The binder covered an exposed strand edge on [ribosomal protein bS18]-alanine N-acetyltransferase from Desulfovibrio, together with a neighbouring helix. The strand offered backbone groups for hydrogen bonding, and the surrounding surface mixed hydrophobic and positively charged side chains.

Target sequence: MHALERRCFSLPWSEAQCRAAFAQPAFAAFGLFRGPELLAYISVYHTLDELEILNLAVVPEERRKGFGRRILNAALHVARKMGMQKVLLEVRVGNHAAIALYRSSGFRQVGVRPRYYTDSGEDALIYVCSLQE

Starting design, an 88-residue minibinder: MVKWRKIPIKNAEDLKKKLEEFKKQAELGIIIVFSPEFFPALTGNPKNLPDEPGSIYIIEDENGEKSIIIAPPEKDKKVEKYIEELSQ

Structure prediction before any mutation:
């Protein structure tokens, strides 16, 4: 069961939740559209030096078509062009599809937060992608 | 060569129309929002689009990939620096 998918297909953040997230560091989000249809989105905090991925979601009917990679690459591209040093994220240990995507995109595991997710008691894995090469 | 232009947002209805026009023109496109107030532009809940001041940056990169950036005024410098780096 993919916790990232549940987050992505549940009702999105309210305007109040987005405002709270934006206080520090700064909030941004990217949506991939085909005509009027949202295919995938990624939400982030961005600072001077770092991009933190908060959510990445692909519409269920459009999975396994590379759209997750495409929206992730857009965020990485923006981070590089803005001169950021790294991108980081936390992902449920059981979210194998997201982990595979991150590993193939140059992310490496650097830590674990035990029992981080209160709904499941699941660990969070911490992944980092260095942008300075 | 990166092509781009900046358009002020007049109100929520104006923003809705500009988003619809972008989605009609692009086979695939990316919309980027630089504040939580504009997040409804991505989720498709038009009742929550804000009457906030801001700008739309319409961008076509050197590969022909199309995107727009929606940003409040305090983010204009950051957005313009990003676009400047695309042109290098």

Binder residues Gly29, Ile31 and Val33 paired through their backbones with target Phe33, Gly31 and Ala29, respectively, while binder helices packed on either side. All structures and effects on binding described here were computed, not measured. Each trial was compared with the working design, the best up to that point.

## Trial 1: Positions 23 and 28

Changing binder Lys23 to Leu and Leu28 to Ile was expected to hurt. The shorter Leu23 kept target Phe33 and Gly35 but lost Pro36. Ile28 added target Leu32 to its contacts with Arg34 and Arg70, while binder Ile30 lost target Ile71. Neither edit was kept.

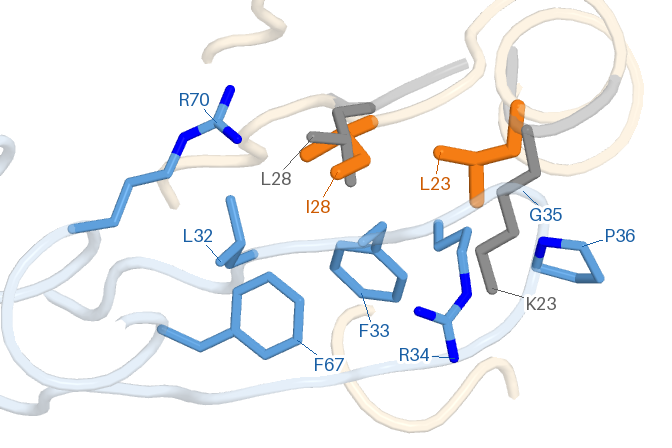
Lys23 to Leu and Leu28 to Ile near target Phe33, Pro36 and Arg70, with old side chains gray, new ones orange and target residues blue. The close-ups each come from a single predicted structure, whose polar contacts are dashed; some don't hold up in repeat predictions, and the text doesn't count them.

## Trial 2: Positions 32 and 33

With binder Ile32 to Leu and Val33 to Thr, predicted affinity fell sharply. Both positions kept their target partners, Phe30 and Ala29 respectively, but packing elsewhere thinned. Threonine puts a hydroxyl where valine has a methyl, which may suit the nonpolar Ala29 poorly. Both edits were dropped.

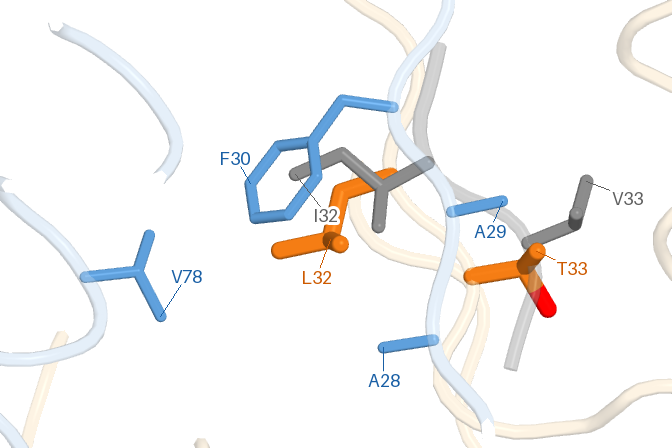
Ile32 to Leu and Val33 to Thr beside target Ala29 and Phe30.

## Trial 3: Positions 23 and 85

Binder Lys23 to Tyr and Glu85 to Met gave a design expected to be a weaker binder, and it was set aside. Tyr23 preserved all of the lysine's contacts. Met85 only grazed target Lys81, against which the glutamate had packed, and lacked its complementary charge.

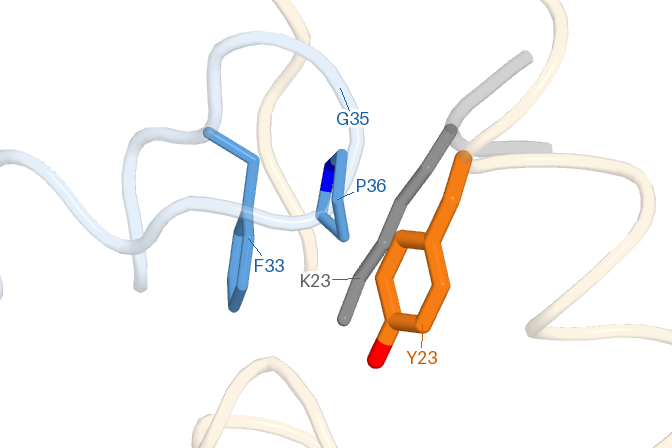
Lys23 to Tyr beside target Phe33, Gly35 and Pro36.

## Trial 4: Positions 42 and 75

Binder Leu42 to Ile and Lys75 to Tyr were expected to enhance affinity, and both entered the working design. Ile42 kept target Gly31 and traded Ala29, Phe30 and Phe33 for Tyr41. Where the lysine had only brushed target His46, Tyr75 packed against it and hydrogen-bonded to the Pro25 backbone. Either edit could have contributed.

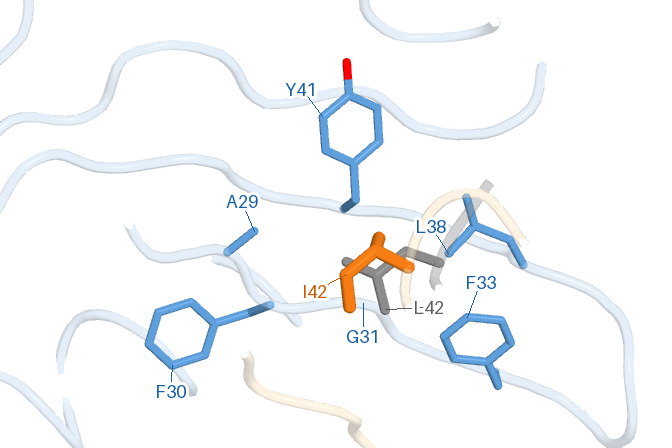
Leu42 to Ile among target Ala29, Gly31, Phe33 and Tyr41.

## Trial 5: Positions 30 and 75

Predicted affinity held about level with binder Ile30 to Met and Tyr75 to Glu. The longer methionine reached target Ile71 as well as Leu32, while Glu75 gave up the hydrogen bond and the packing on target His46. Gain and loss may have cancelled. The working design stood.

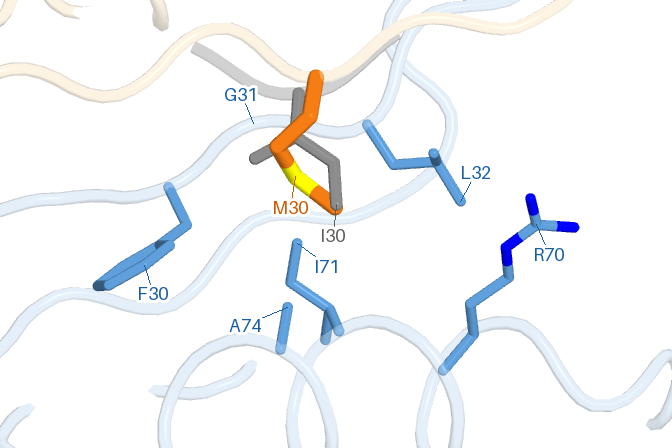
Ile30 to Met near target Leu32 and Ile71.

## Trial 6: Positions 28 and 33

Binder Leu28 to Ile and Val33 to Leu were expected to reduce affinity greatly, and were discarded. Ile28 lost target Arg70. Leu33 still paired with and packed on target Ala29, but binder Ile42 lost target Gly31. A larger residue at 33 may have disturbed the neighbouring packing.

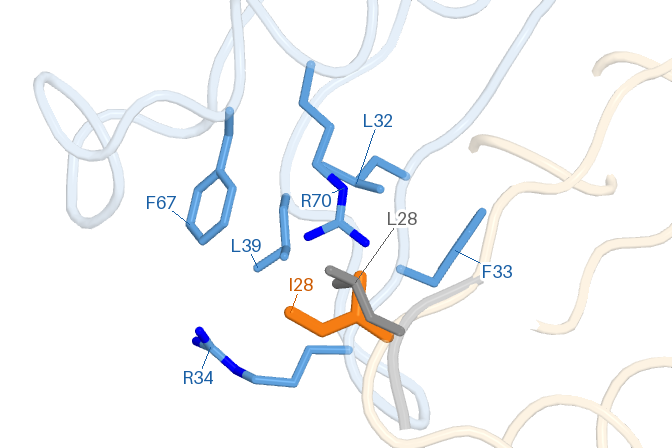
Leu28 to Ile near target Leu32, Arg34 and Arg70.

## Trial 7: Positions 29 and 42

Binder Gly29 to Leu and Ile42 to Leu left the modelled interface about as good, and were not adopted. Position 29 kept its hydrogen bond to target Phe33, which involves only the backbone. Leu42 recovered its original contacts, suggesting that either hydrophobic isomer could serve there.

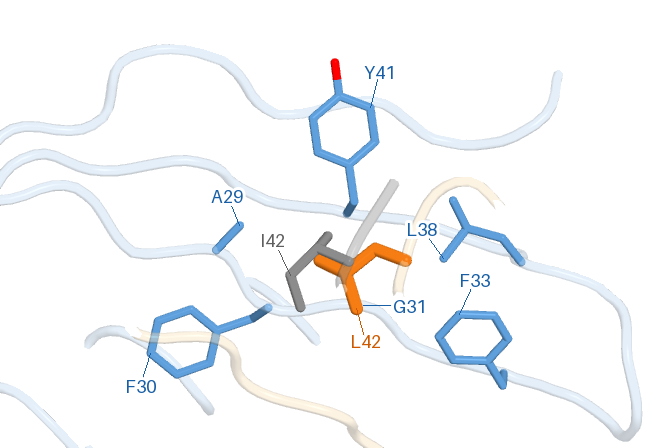
Ile42 to Leu among target Ala29, Phe30, Gly31 and Phe33.

## Trial 8: Positions 65 and 75

After binder Glu65 to Arg and Tyr75 to Arg, the modelled interface deteriorated badly. Glu65 had formed a salt bridge with target Arg70; its replacement brought like charges together, a plausible cause. Arg75 kept the hydrogen bond to target Pro25 but lost His46, and binder Leu28 and Ile30 both lost target Leu32. Neither edit survived.

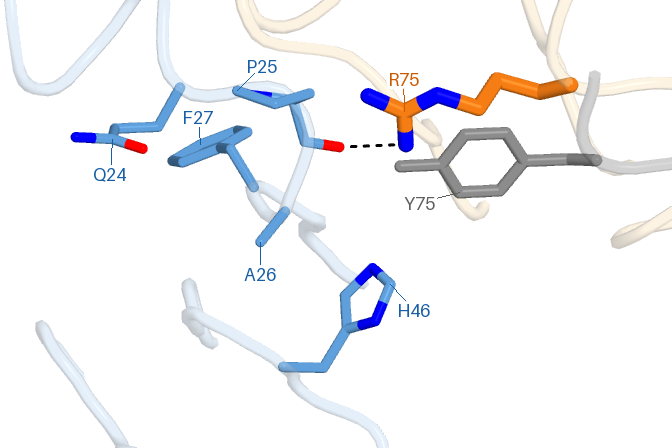
Tyr75 to Arg near target Pro25 and His46.

## Trial 9: Positions 36 and 85

Changing binder Pro36 to Lys and Glu85 to Ser gave a design expected to be a stronger binder, which became the working design. Lys36 kept target Phe27 but lost Phe22 and Ala23. Ser85 scarcely met target Lys81, to which Glu85 had made a backbone hydrogen bond. These thinner contacts did not explain the gain.

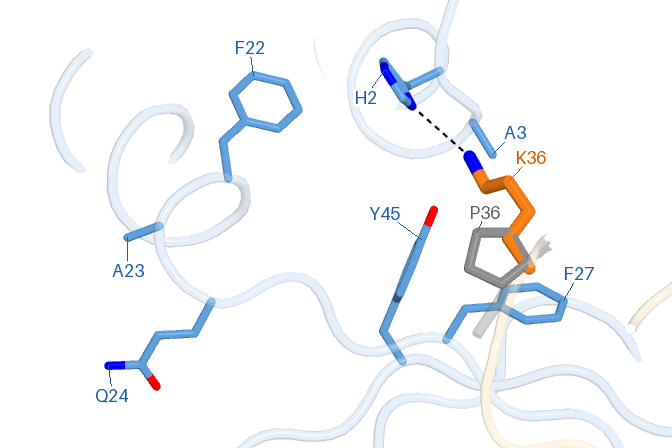
Pro36 to Lys near target Phe22, Ala23 and Phe27.

## Trial 10: Positions 23 and 28

On this new background, binder Lys23 to Leu and Leu28 to Ile again lowered predicted affinity and were dropped. As before, Leu23 lost target Pro36 and Ile28 gained target Leu32. This time binder Ile30 lost nothing, so its earlier loss was probably not the whole explanation.

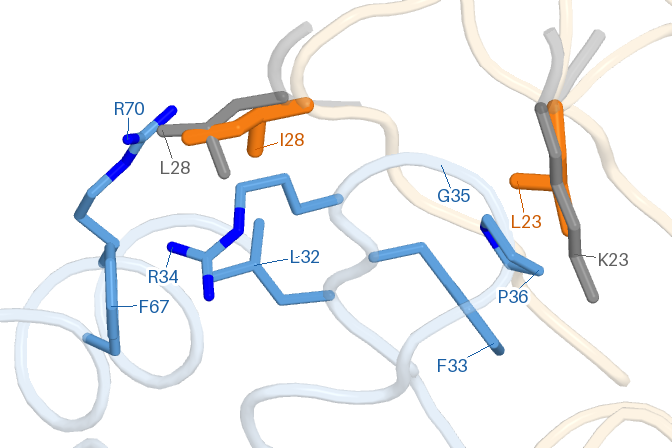
Lys23 to Leu and Leu28 to Ile near target Leu32, Pro36 and Arg70.

## Trial 11: Positions 23 and 33

Pairing binder Lys23 to Leu with Val33 to Leu was expected to hurt severely. Leu23 again lost target Pro36. Leu33 kept its backbone bond but stopped packing on target Ala29, while binder Phe39 lost target Tyr41 and binder Ile42 lost target Phe30 and Gly31. Extra bulk may have unseated their helix. The pair was rejected.

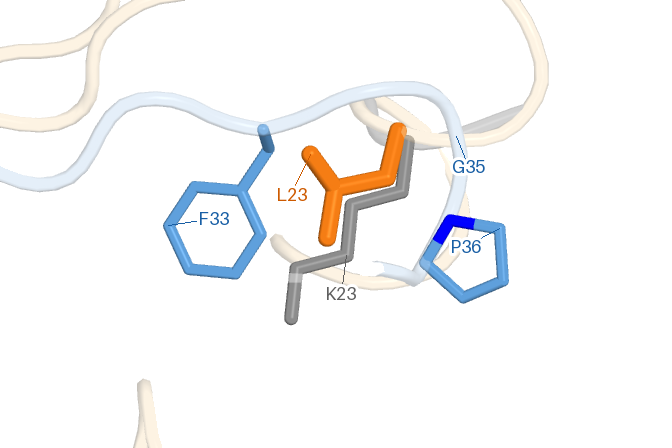
Lys23 to Leu beside target Phe33, Gly35 and Pro36.

## Trial 12: Positions 78 and 79

Binder Lys78 to Met and Val79 to Ile made little difference to predicted affinity and were not kept. Met78 packed on target Met82 as the lysine had, suggesting that the nonpolar stem mattered more than the charge. Position 79 had no lasting target contact in either form.

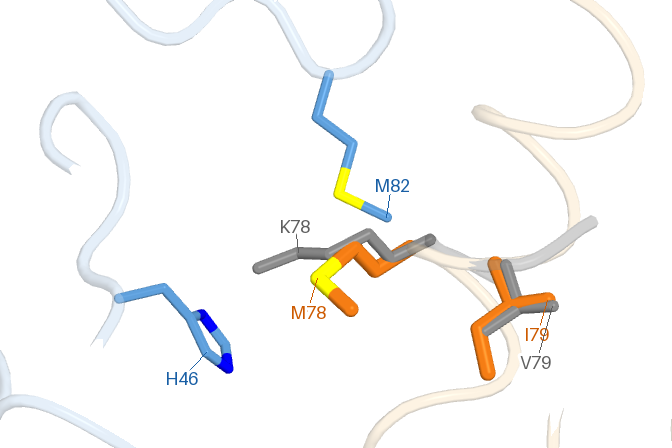
Lys78 to Met and Val79 to Ile, shown with target His46 and Met82.

## Trial 13: Positions 39 and 86

With binder Phe39 to His and Leu86 to Ala, the design was expected to be a far weaker binder, and was abandoned. Phe39 had packed on target Phe27, Ala29 and Tyr41; the smaller, more polar histidine only skimmed Phe9 and Phe27. Ala86 gave up the packing on target His77, and binder Val33 and Lys36 also lost packing.

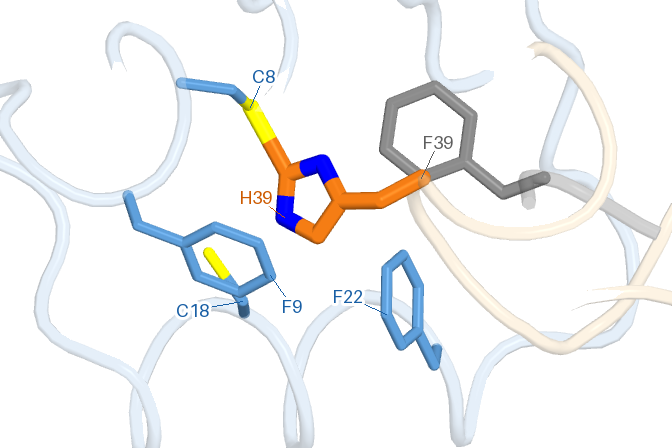
Phe39 to His with target Phe9 and Phe22, the old binder laid onto the new pose.

## Trial 14: Positions 35 and 75

Predicted affinity fell with binder Ser35 to Val and Tyr75 to Ala, so neither was retained. Position 35 stayed at the fringe of target Phe27. Tyr75 by now only brushed target Ala26 and His46, and alanine removed even that. Such small contact changes explained little.

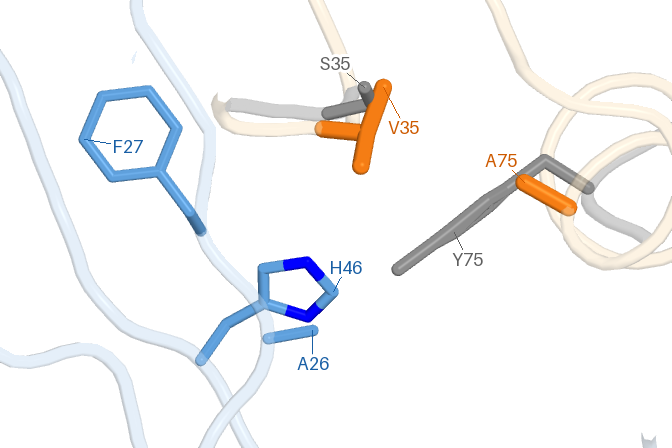
Ser35 to Val and Tyr75 to Ala near target Ala26, Phe27 and His46.

## Trial 15: Positions 23 and 33

The modelled interface deteriorated greatly with binder Lys23 to Leu and Val33 to Ile, and both were dropped. Leu23 kept all its target contacts this time. Ile33 held the backbone bond but no longer packed on target Ala29, and binder Ile42 lost target Phe30. Even one extra carbon may have been too much here.

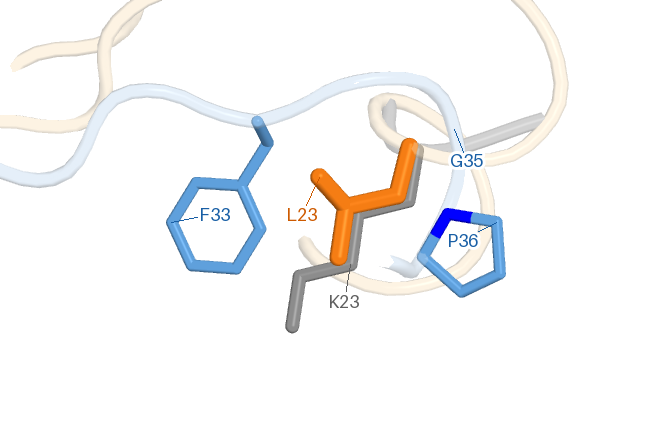
Lys23 to Leu beside target Phe33, Gly35 and Pro36, the old binder laid onto the new pose.

## Trial 16: Positions 82 and 86

Binder Tyr82 to Phe and Leu86 to Ala were expected to reduce affinity and were not carried forward. Phe82 preserved the packing on target His77, Val78, Lys81 and Met82, whereas Ala86 hardly reached His77. The shortened side chain seemed the likelier cause, though the missing hydroxyl could also have mattered.

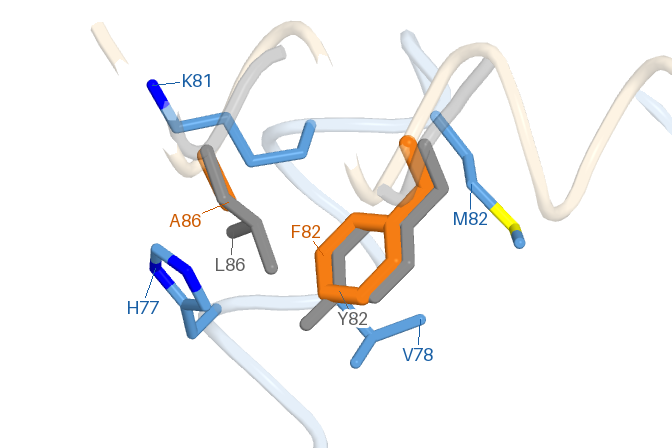
Tyr82 to Phe and Leu86 to Ala against target His77, Val78, Lys81 and Met82.

## Trial 17: Positions 39 and 82

Binder Phe39 to Tyr and Tyr82 to Lys brought a steep fall in predicted affinity and were discarded. Tyr39 lost target Tyr41. Lys82 held none of the ring's contacts, perhaps repelled by target Lys81, and binder Phe34 and Lys78 both lost target Met82.

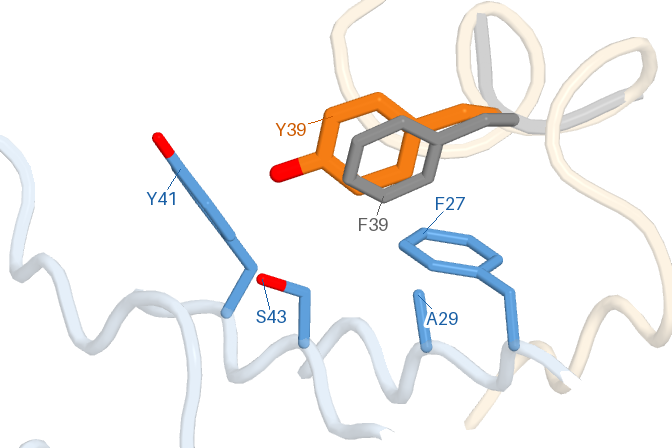
Phe39 to Tyr near target Phe27, Ala29 and Tyr41, the old binder laid onto the new pose.

## The design and its target

The best design came from trial 9 and carried Pro36 to Lys, Leu42 to Ile, Lys75 to Tyr and Glu85 to Ser. It was expected to be a much stronger binder than the start, and its interface was predicted with confidence.

Final design: MVKWRKIPIKNAEDLKKKLEEFKKQAELGIIIVFSKEFFPAITGNPKNLPDEPGSIYIIEDENGEKSIIIAPPEYDKKVEKYIESLSQ

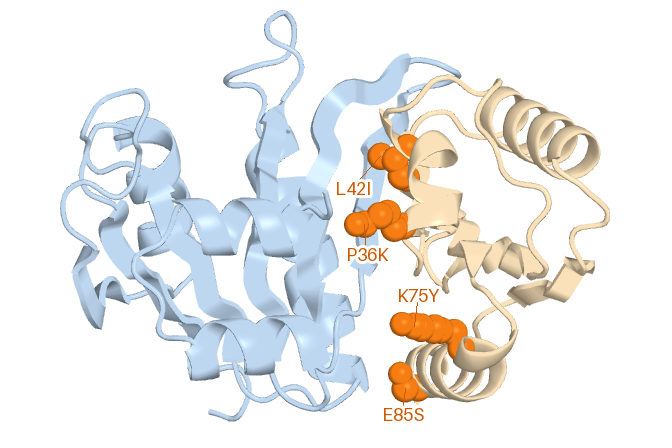
The whole final complex, target pale blue and binder pale orange, with side chains that differ from the start as orange spheres.

Because edits came in pairs, preferences at single positions remain inferences. The predictions favor a binder strand paired with target Ala29, Gly31 and Phe33, with hydrophobic side chains at binder positions 30 to 32 and valine at 33; every replacement of that valine, polar or larger, accompanied a large predicted loss. They favor binder Phe39 against target Phe27, Ala29 and Tyr41, with isoleucine or leucine at 42. On the target's helix, they favor an aromatic ring at binder position 82, flanked by Leu86 and a long side chain at 78. At the margins, they favor keeping binder Lys23 and Leu28, and an acid at 65 facing target Arg70. They disfavor more polar rings at binder position 39, alanine at 86, and positive charges placed against target Arg70 or Lys81.